# A helical minibinder against a spider retrotransposon protein

The starting design was a 92-residue minibinder with three helices. Its first and third helices lay against the target, a sequence from the retrovirus-related Pol polyprotein of transposon TNT 1-94 in Araneus ventricosus. All structures and outcomes here were computed, and none was tested experimentally.

Target: MAESQARIETLSKSNFETWKLQMEAVLIKNDRFKYLSEVAPPPEPKEAYDSWKIEDSRTKADLILCIQPSELKLVKNCLTAKDMWEKLESTYQSKGPARKANLLKSLLQLKMETGSE

Starting design: SDAEKELQEKQNELQKALNKVDEAISDIEDAGFPEELAEIKAEYEEAKAKAEAMKASEDATEDEIFDVAQELLGIQEKVLLKRAEIAIAINN

On binder helix 1, Glu23, Asp27 and Asp30 formed salt bridges with the target's Arg99 or Lys100. Helix 3 covered a largely hydrophobic surface including the target's Leu21, Ile28 and Phe33. Each trial altered the template, meaning the best binder so far.

## Helix 2 and the face of helix 3

Trial 1 made Met54→Leu in helix 2, where methionine had no lasting contact with the target. Predicted binding after this substitution was stronger. Leucine made no lasting contact either, so the interface did not explain the gain. Leu54 entered the template.

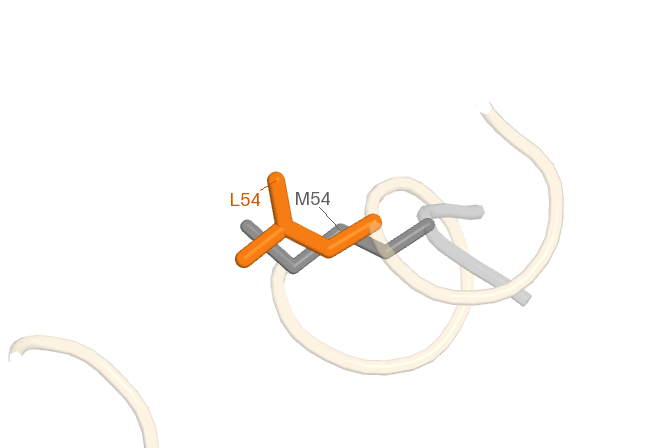
Met54→Leu, with no target residue near enough to draw; close-ups show old side chains in gray, new ones in orange and target residues in blue. Dashes in these pictures mark polar contacts in a single prediction; the description keeps to bonds found in a majority of the models.

Trial 2 combined Glu62→Leu and Ala84→Asn in helix 3. Glu62 was off the interface, and Ala84 grazed the target's Ala25. The target was predicted to find this variant a looser partner. Leu62 stayed out of contact, and Asn84 only brushed the target's Leu21 and Ala25. Binder Leu73 and Leu80 lost packing against the target's Phe33 and Ile28, respectively, a possible cause that could not be assigned to either substitution.

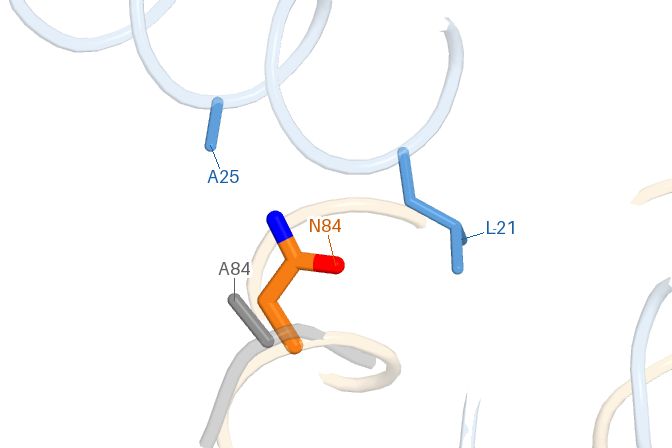
Ala84→Asn beside the target's Leu21 and Ala25.

Trial 3 made Leu80→Met, replacing a side chain that rested on the target's Ile28 and Phe33. The substitution sharply reduced predicted affinity, and no reliable binding pose emerged. Branched leucine may have fitted this patch better than the more flexible methionine.

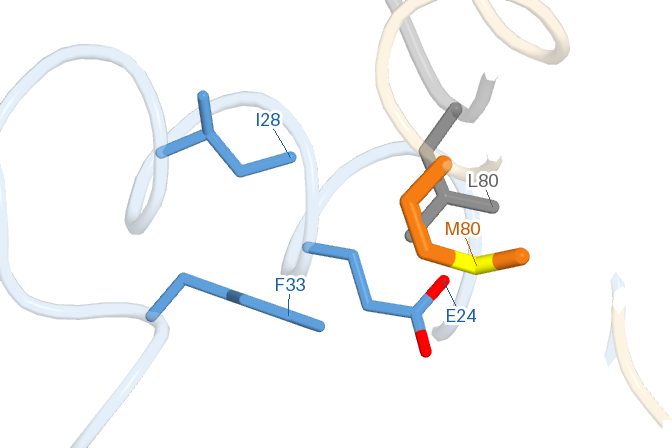
Leu80→Met with the target's Glu24, Ile28 and Phe33.

Trial 4 paired Ala31→Leu in helix 1 with Ala84→Asn. Ala31 lightly touched the target's Leu104 and Leu107, and Ala84 its Ala25. Predicted binding was greatly weakened relative to the template. The complex could not be placed with confidence, leaving no contacts to interpret.

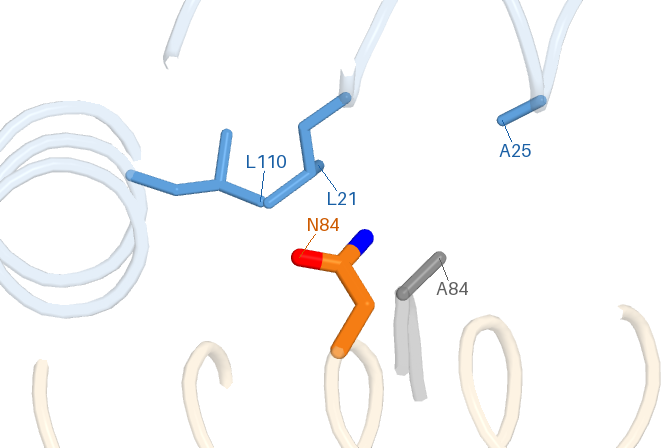
Ala84→Asn overlaid on the template's pose, near the target's Leu21, Ala25 and Leu110.

Trial 5 made Gln76→Tyr, where glutamine lay against the target's Phe33. Binding was predicted to be much weaker, with no dependable pose. Aromatic rings often pack well together, but tyrosine may have been too bulky here.

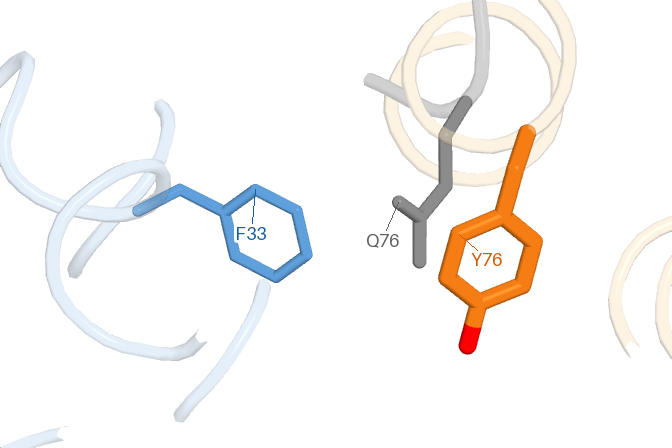
Gln76→Tyr beside the target's Phe33.

Trial 6 combined Glu77→Ile with Ala84→Asn. Glu77 packed against the target's Ile28 and Phe33, while Ala84 skimmed its Ala25. The pair was predicted to make the binder a far looser partner. Its placement was uncertain, although isoleucine would seem suited to such hydrophobic neighbors.

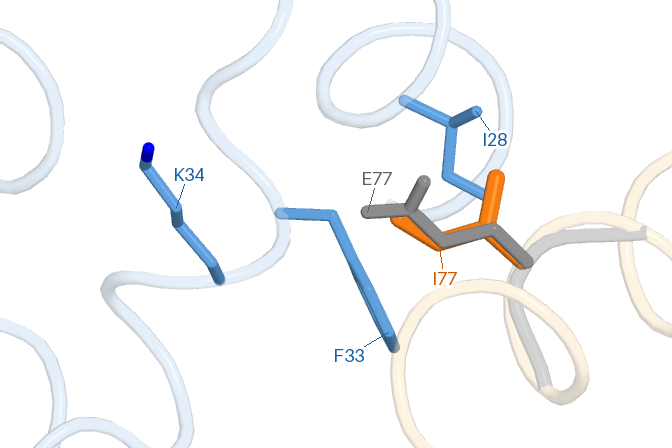
Glu77→Ile overlaid on the template's pose, with the target's Ile28, Phe33 and Lys34.

## Helix 1 and the Ile28 patch

Trial 7 made Ala31→Leu alone, enlarging the residue that grazed the target's Leu104 and Leu107. The substitution reduced predicted affinity. The binder adopted a different pose, in which Leu31 had no consistent contact, so the added bulk apparently found no use.

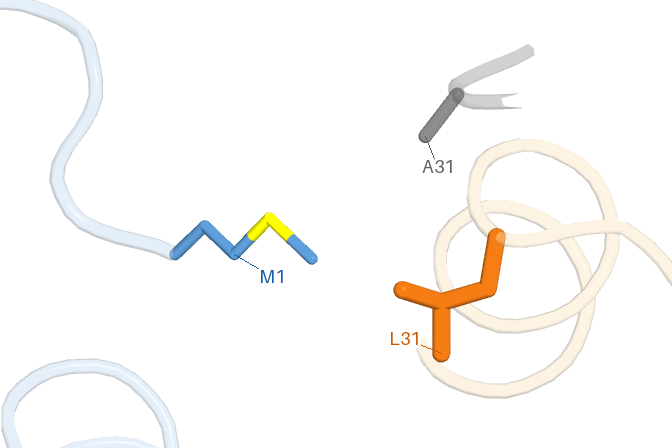
Ala31→Leu near the target's Met1, with the old binder overlaid on the new pose.

Trial 8 made Leu81→Ile, at a helix 3 position that packed on the target's Ile28. Predicted binding weakened relative to the template. Ile81 kept that contact, but binder Leu73 moved from the target's Phe33 and Lys34 to its Ser37, and binder Asp30 lost packing on the target's Lys100. Branching closer to the backbone may have shifted how the binder sat.

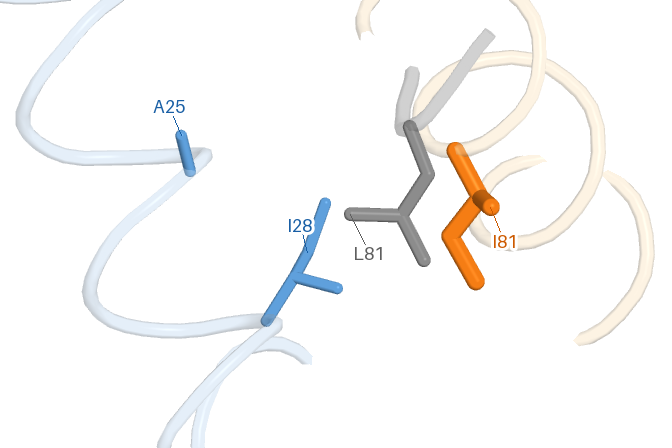
Leu81→Ile with the target's Ala25 and Ile28.

Trial 9 combined Glu23→Trp and Ala31→Val. Glu23 formed a salt bridge with the target's Arg99, and Ala31 brushed its Leu104 and Leu107. Modelled binding was much weaker, without a trustworthy pose. Losing the charge pair was a plausible cause, though valine's part was unknown.

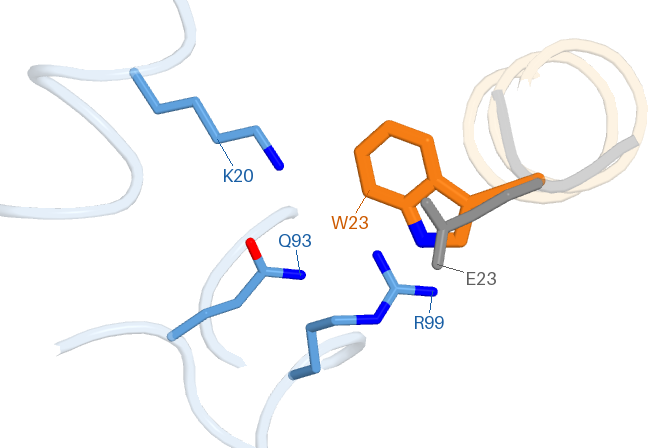
Glu23→Trp overlaid on the template's pose, with the target's Lys20, Gln93 and Arg99.

Trial 10 paired Leu18→Ile with Ala31→Leu. Leu18 had no lasting target contact, and Ala31 just reached the target's Leu104 and Leu107. The target was predicted to find this variant a tighter partner. Leu31 now nestled against the target's Leu103, Leu104 and Leu107. Binder Lys20 gained a salt bridge to the target's Glu89, while binder Asp27 and Asp30 lost theirs to its Lys100. Ile18 stayed out of contact, yet it was the only difference from trial 7, so it may have indirectly favored a pose that Leu31 could use. Both substitutions entered the template.

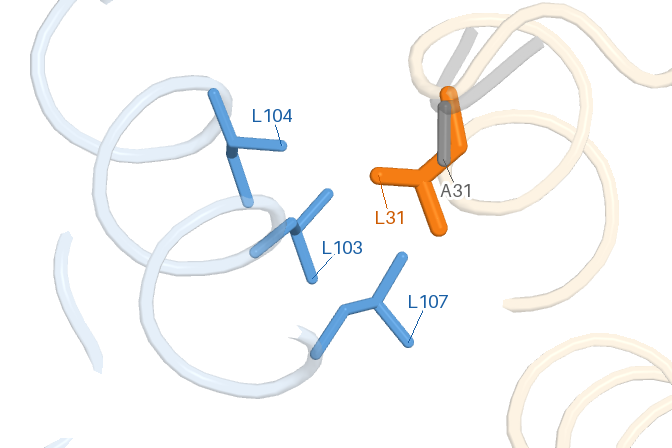
Ala31→Leu with the target's Leu103, Leu104 and Leu107.

## Charged positions facing the target

Trial 11 combined Lys16→Glu and Arg83→Ser. Lys16 sat near the target's like-charged Lys82. Arg83 packed on the target's Leu21, hydrogen-bonded to its Ser106 and lay close to its positive Arg99. The substitutions sharply reduced predicted affinity. Glu16 only grazed the target's Lys82, and Ser83 its Leu21. Relieving repulsion apparently did not make up for losing arginine's reach.

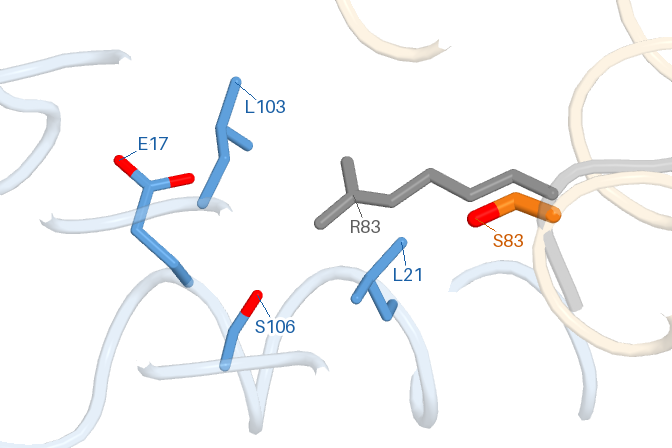
Arg83→Ser with the target's Glu17, Leu21, Leu103 and Ser106.

Trial 12 paired Glu77→Arg with Arg83→Leu. Glu77 lay on the target's Ile28 and Phe33, and Arg83 contacted its Leu21 and Ser106. Predicted binding fell far below the template's. Arg77 kept the target's Ile28 but lost Phe33, while Leu83 packed on its Leu21 and Leu107 without the hydrogen bond. Either loss could have mattered.

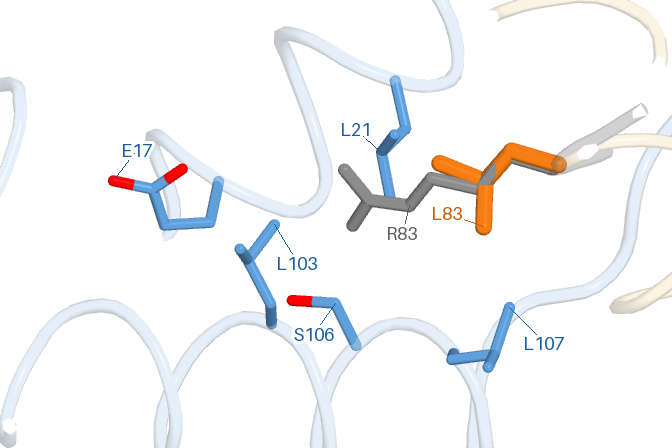
Arg83→Leu with the target's Leu21, Leu103, Ser106 and Leu107.

Trial 13 combined Glu23→Tyr and Glu77→Arg. Glu23 bonded to the target's Gln93 and Arg99, and Glu77 rested on its Ile28 and Phe33. Binding was predicted to be much weaker, and the pose was unreliable. Exchanging two negative charges for a positive one probably suited this lysine- and arginine-rich surface poorly.

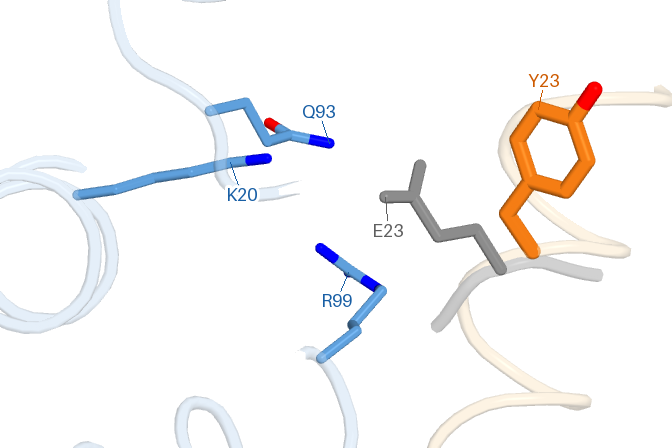
Glu23→Tyr with the target's Lys20, Gln93 and Arg99.

Trial 14 made Glu77→Ile and Arg83→Gln, changing the residues that met the target's Ile28 and Phe33, and its Leu21 and Ser106, respectively. The variant was predicted to be a far looser partner. No convincing pose emerged, and the two effects could not be separated.

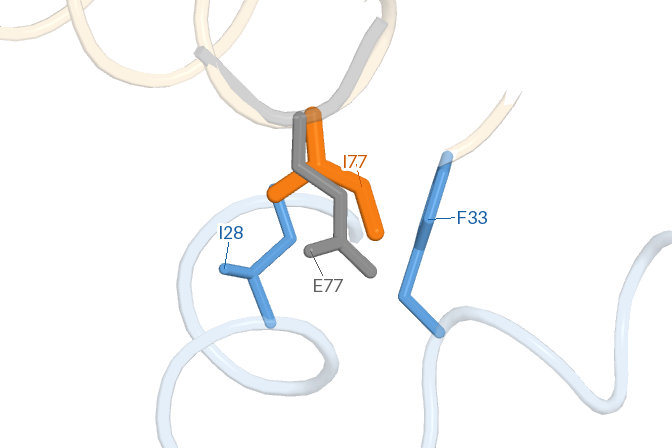
Glu77→Ile overlaid on the template's pose, with the target's Ile28 and Phe33.

Trial 15 made Glu77→Phe alone, again facing the target's Ile28 and Phe33. The substitution greatly reduced predicted affinity and left the placement unresolved. Hydrophobicity alone was evidently not enough, perhaps because the ring was too large.

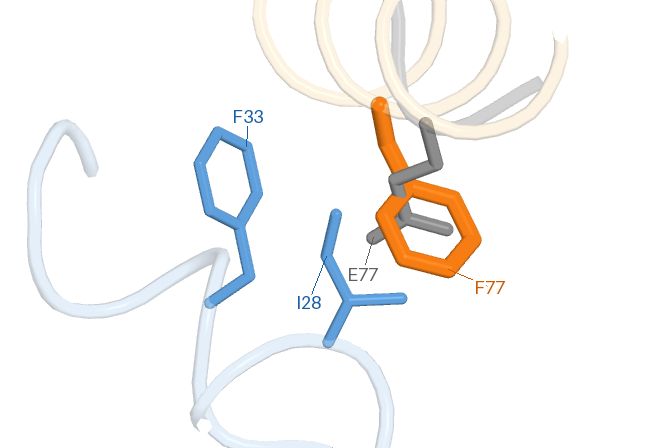
Glu77→Phe with the target's Ile28 and Phe33.

## The helix ends and the central interface

Trial 16 paired Ala3→Glu with Asn91→Ser. Ala3 was off the interface, and Asn91 leaned on the target's Lys111. Predicted binding weakened relative to the template. Glu3 made no lasting contact, and Ser91 still met the target's Lys111. Contacts elsewhere were both gained and lost, leaving no clear explanation.

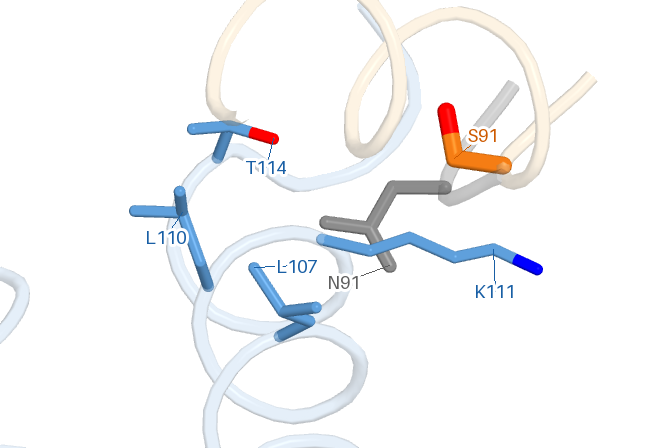
Asn91→Ser with the target's Leu107, Leu110, Lys111 and Thr114.

Trial 17 combined Asp27→Glu and Arg83→Phe. Asp27 paired with the target's Arg99 and packed on its Leu103, while Arg83 contacted its Leu21 and Ser106. Modelled binding was weaker. Glu27 preserved aspartate's contacts, and Phe83 packed on the target's Leu21 and Leu107. The ring could not replace arginine's hydrogen bond, which may have contributed.

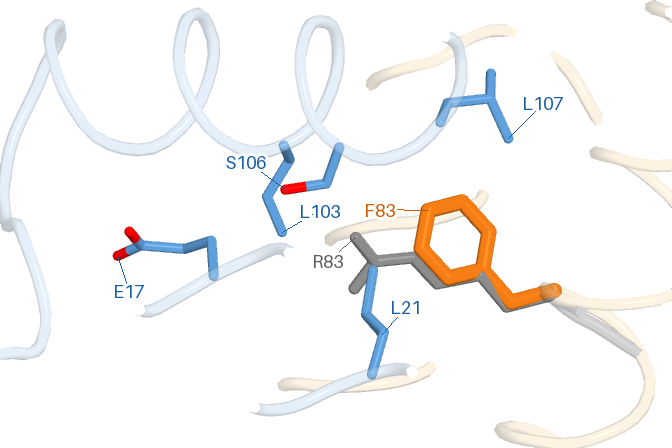
Arg83→Phe with the target's Leu21, Leu103, Ser106 and Leu107.

Trial 18 made Glu23→His, where glutamate hydrogen-bonded to the target's Gln93 and formed a salt bridge with its Arg99. The target was predicted to find this binder a looser partner. His23 held neither contact, and binder Lys20 lost its salt bridge to the target's Glu89. This single substitution suggested that position 23 needed its negative charge.

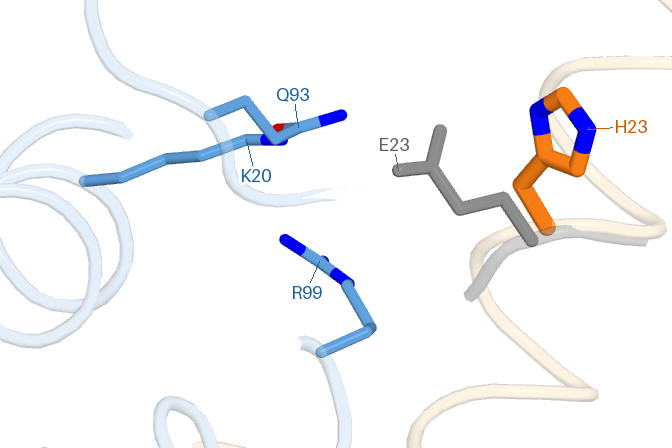
Glu23→His with the target's Lys20, Gln93 and Arg99.

Trial 19 combined Glu77→Ile and Ala84→Asn. Glu77 rested on the target's Ile28 and Phe33, and Ala84 grazed its Leu21. The substitutions enhanced predicted affinity, and both entered the template. Ile77 kept glutamate's packing partners without placing a charge against them, and Asn84 reached the target's Leu110. Binder Lys16 gained a salt bridge to the target's Glu86, although binder Leu31 lost packing. Neither substitution could be credited alone. The same pair had fared very poorly in trial 6, so its benefit apparently depended on Ile18, Leu31 or both.

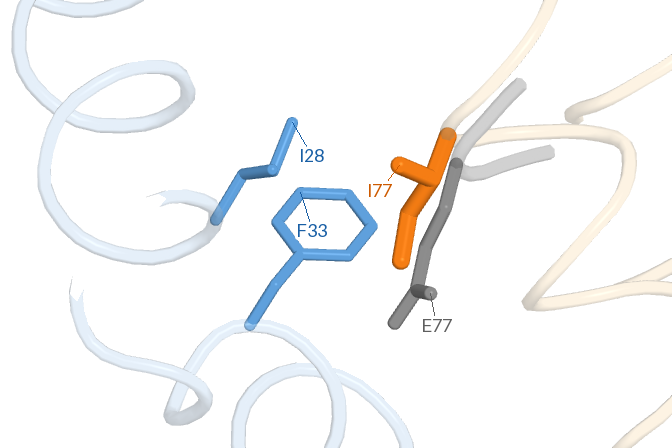
Glu77→Ile with the target's Ile28 and Phe33.

## What the target wants from a binder

The best design came from trial 19 and carried Leu18→Ile, Ala31→Leu, Met54→Leu, Glu77→Ile and Ala84→Asn. It was predicted to bind far better than the starting design, with a confidently modelled interface.

Final design: SDAEKELQEKQNELQKAINKVDEAISDIEDLGFPEELAEIKAEYEEAKAKAEALKASEDATEDEIFDVAQELLGIQIKVLLKRNEIAIAINN

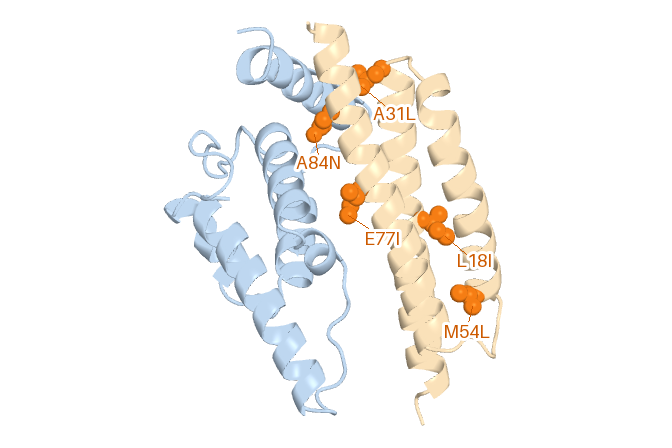
The final complex, with the target in pale blue, the binder in pale orange and side chains differing from the start as orange spheres.

On binder helix 1, the predictions favored complementary charges. Acidic residues at 23, 27 and 30 met the target's Arg99 and Lys100, while binder Glu13, Lys16 and Lys20 paired with the target's Lys82, Glu86 and Glu89, respectively.

On helix 3, they favored moderately sized side chains around the target's Ile28 and Phe33: leucine at 73, 80 and 81, glutamine at 76, and isoleucine at 77 when accompanied by the other retained substitutions. Binder Arg83 finally paired with the target's Glu24 and packed on its Leu107, while binder Asn84, Ala87, Ile88 and Asn91 covered the target's Leu107, Leu108 and Leu110.

The predictions argued against aromatic rings at binder positions 23, 76 and 77, and against even conservative changes at 80 and 81. Every variant lacking Arg83 also fared worse, though each carried a second substitution. Above all, they favored judging substitutions in context, because the same change could lose on one template and win on another.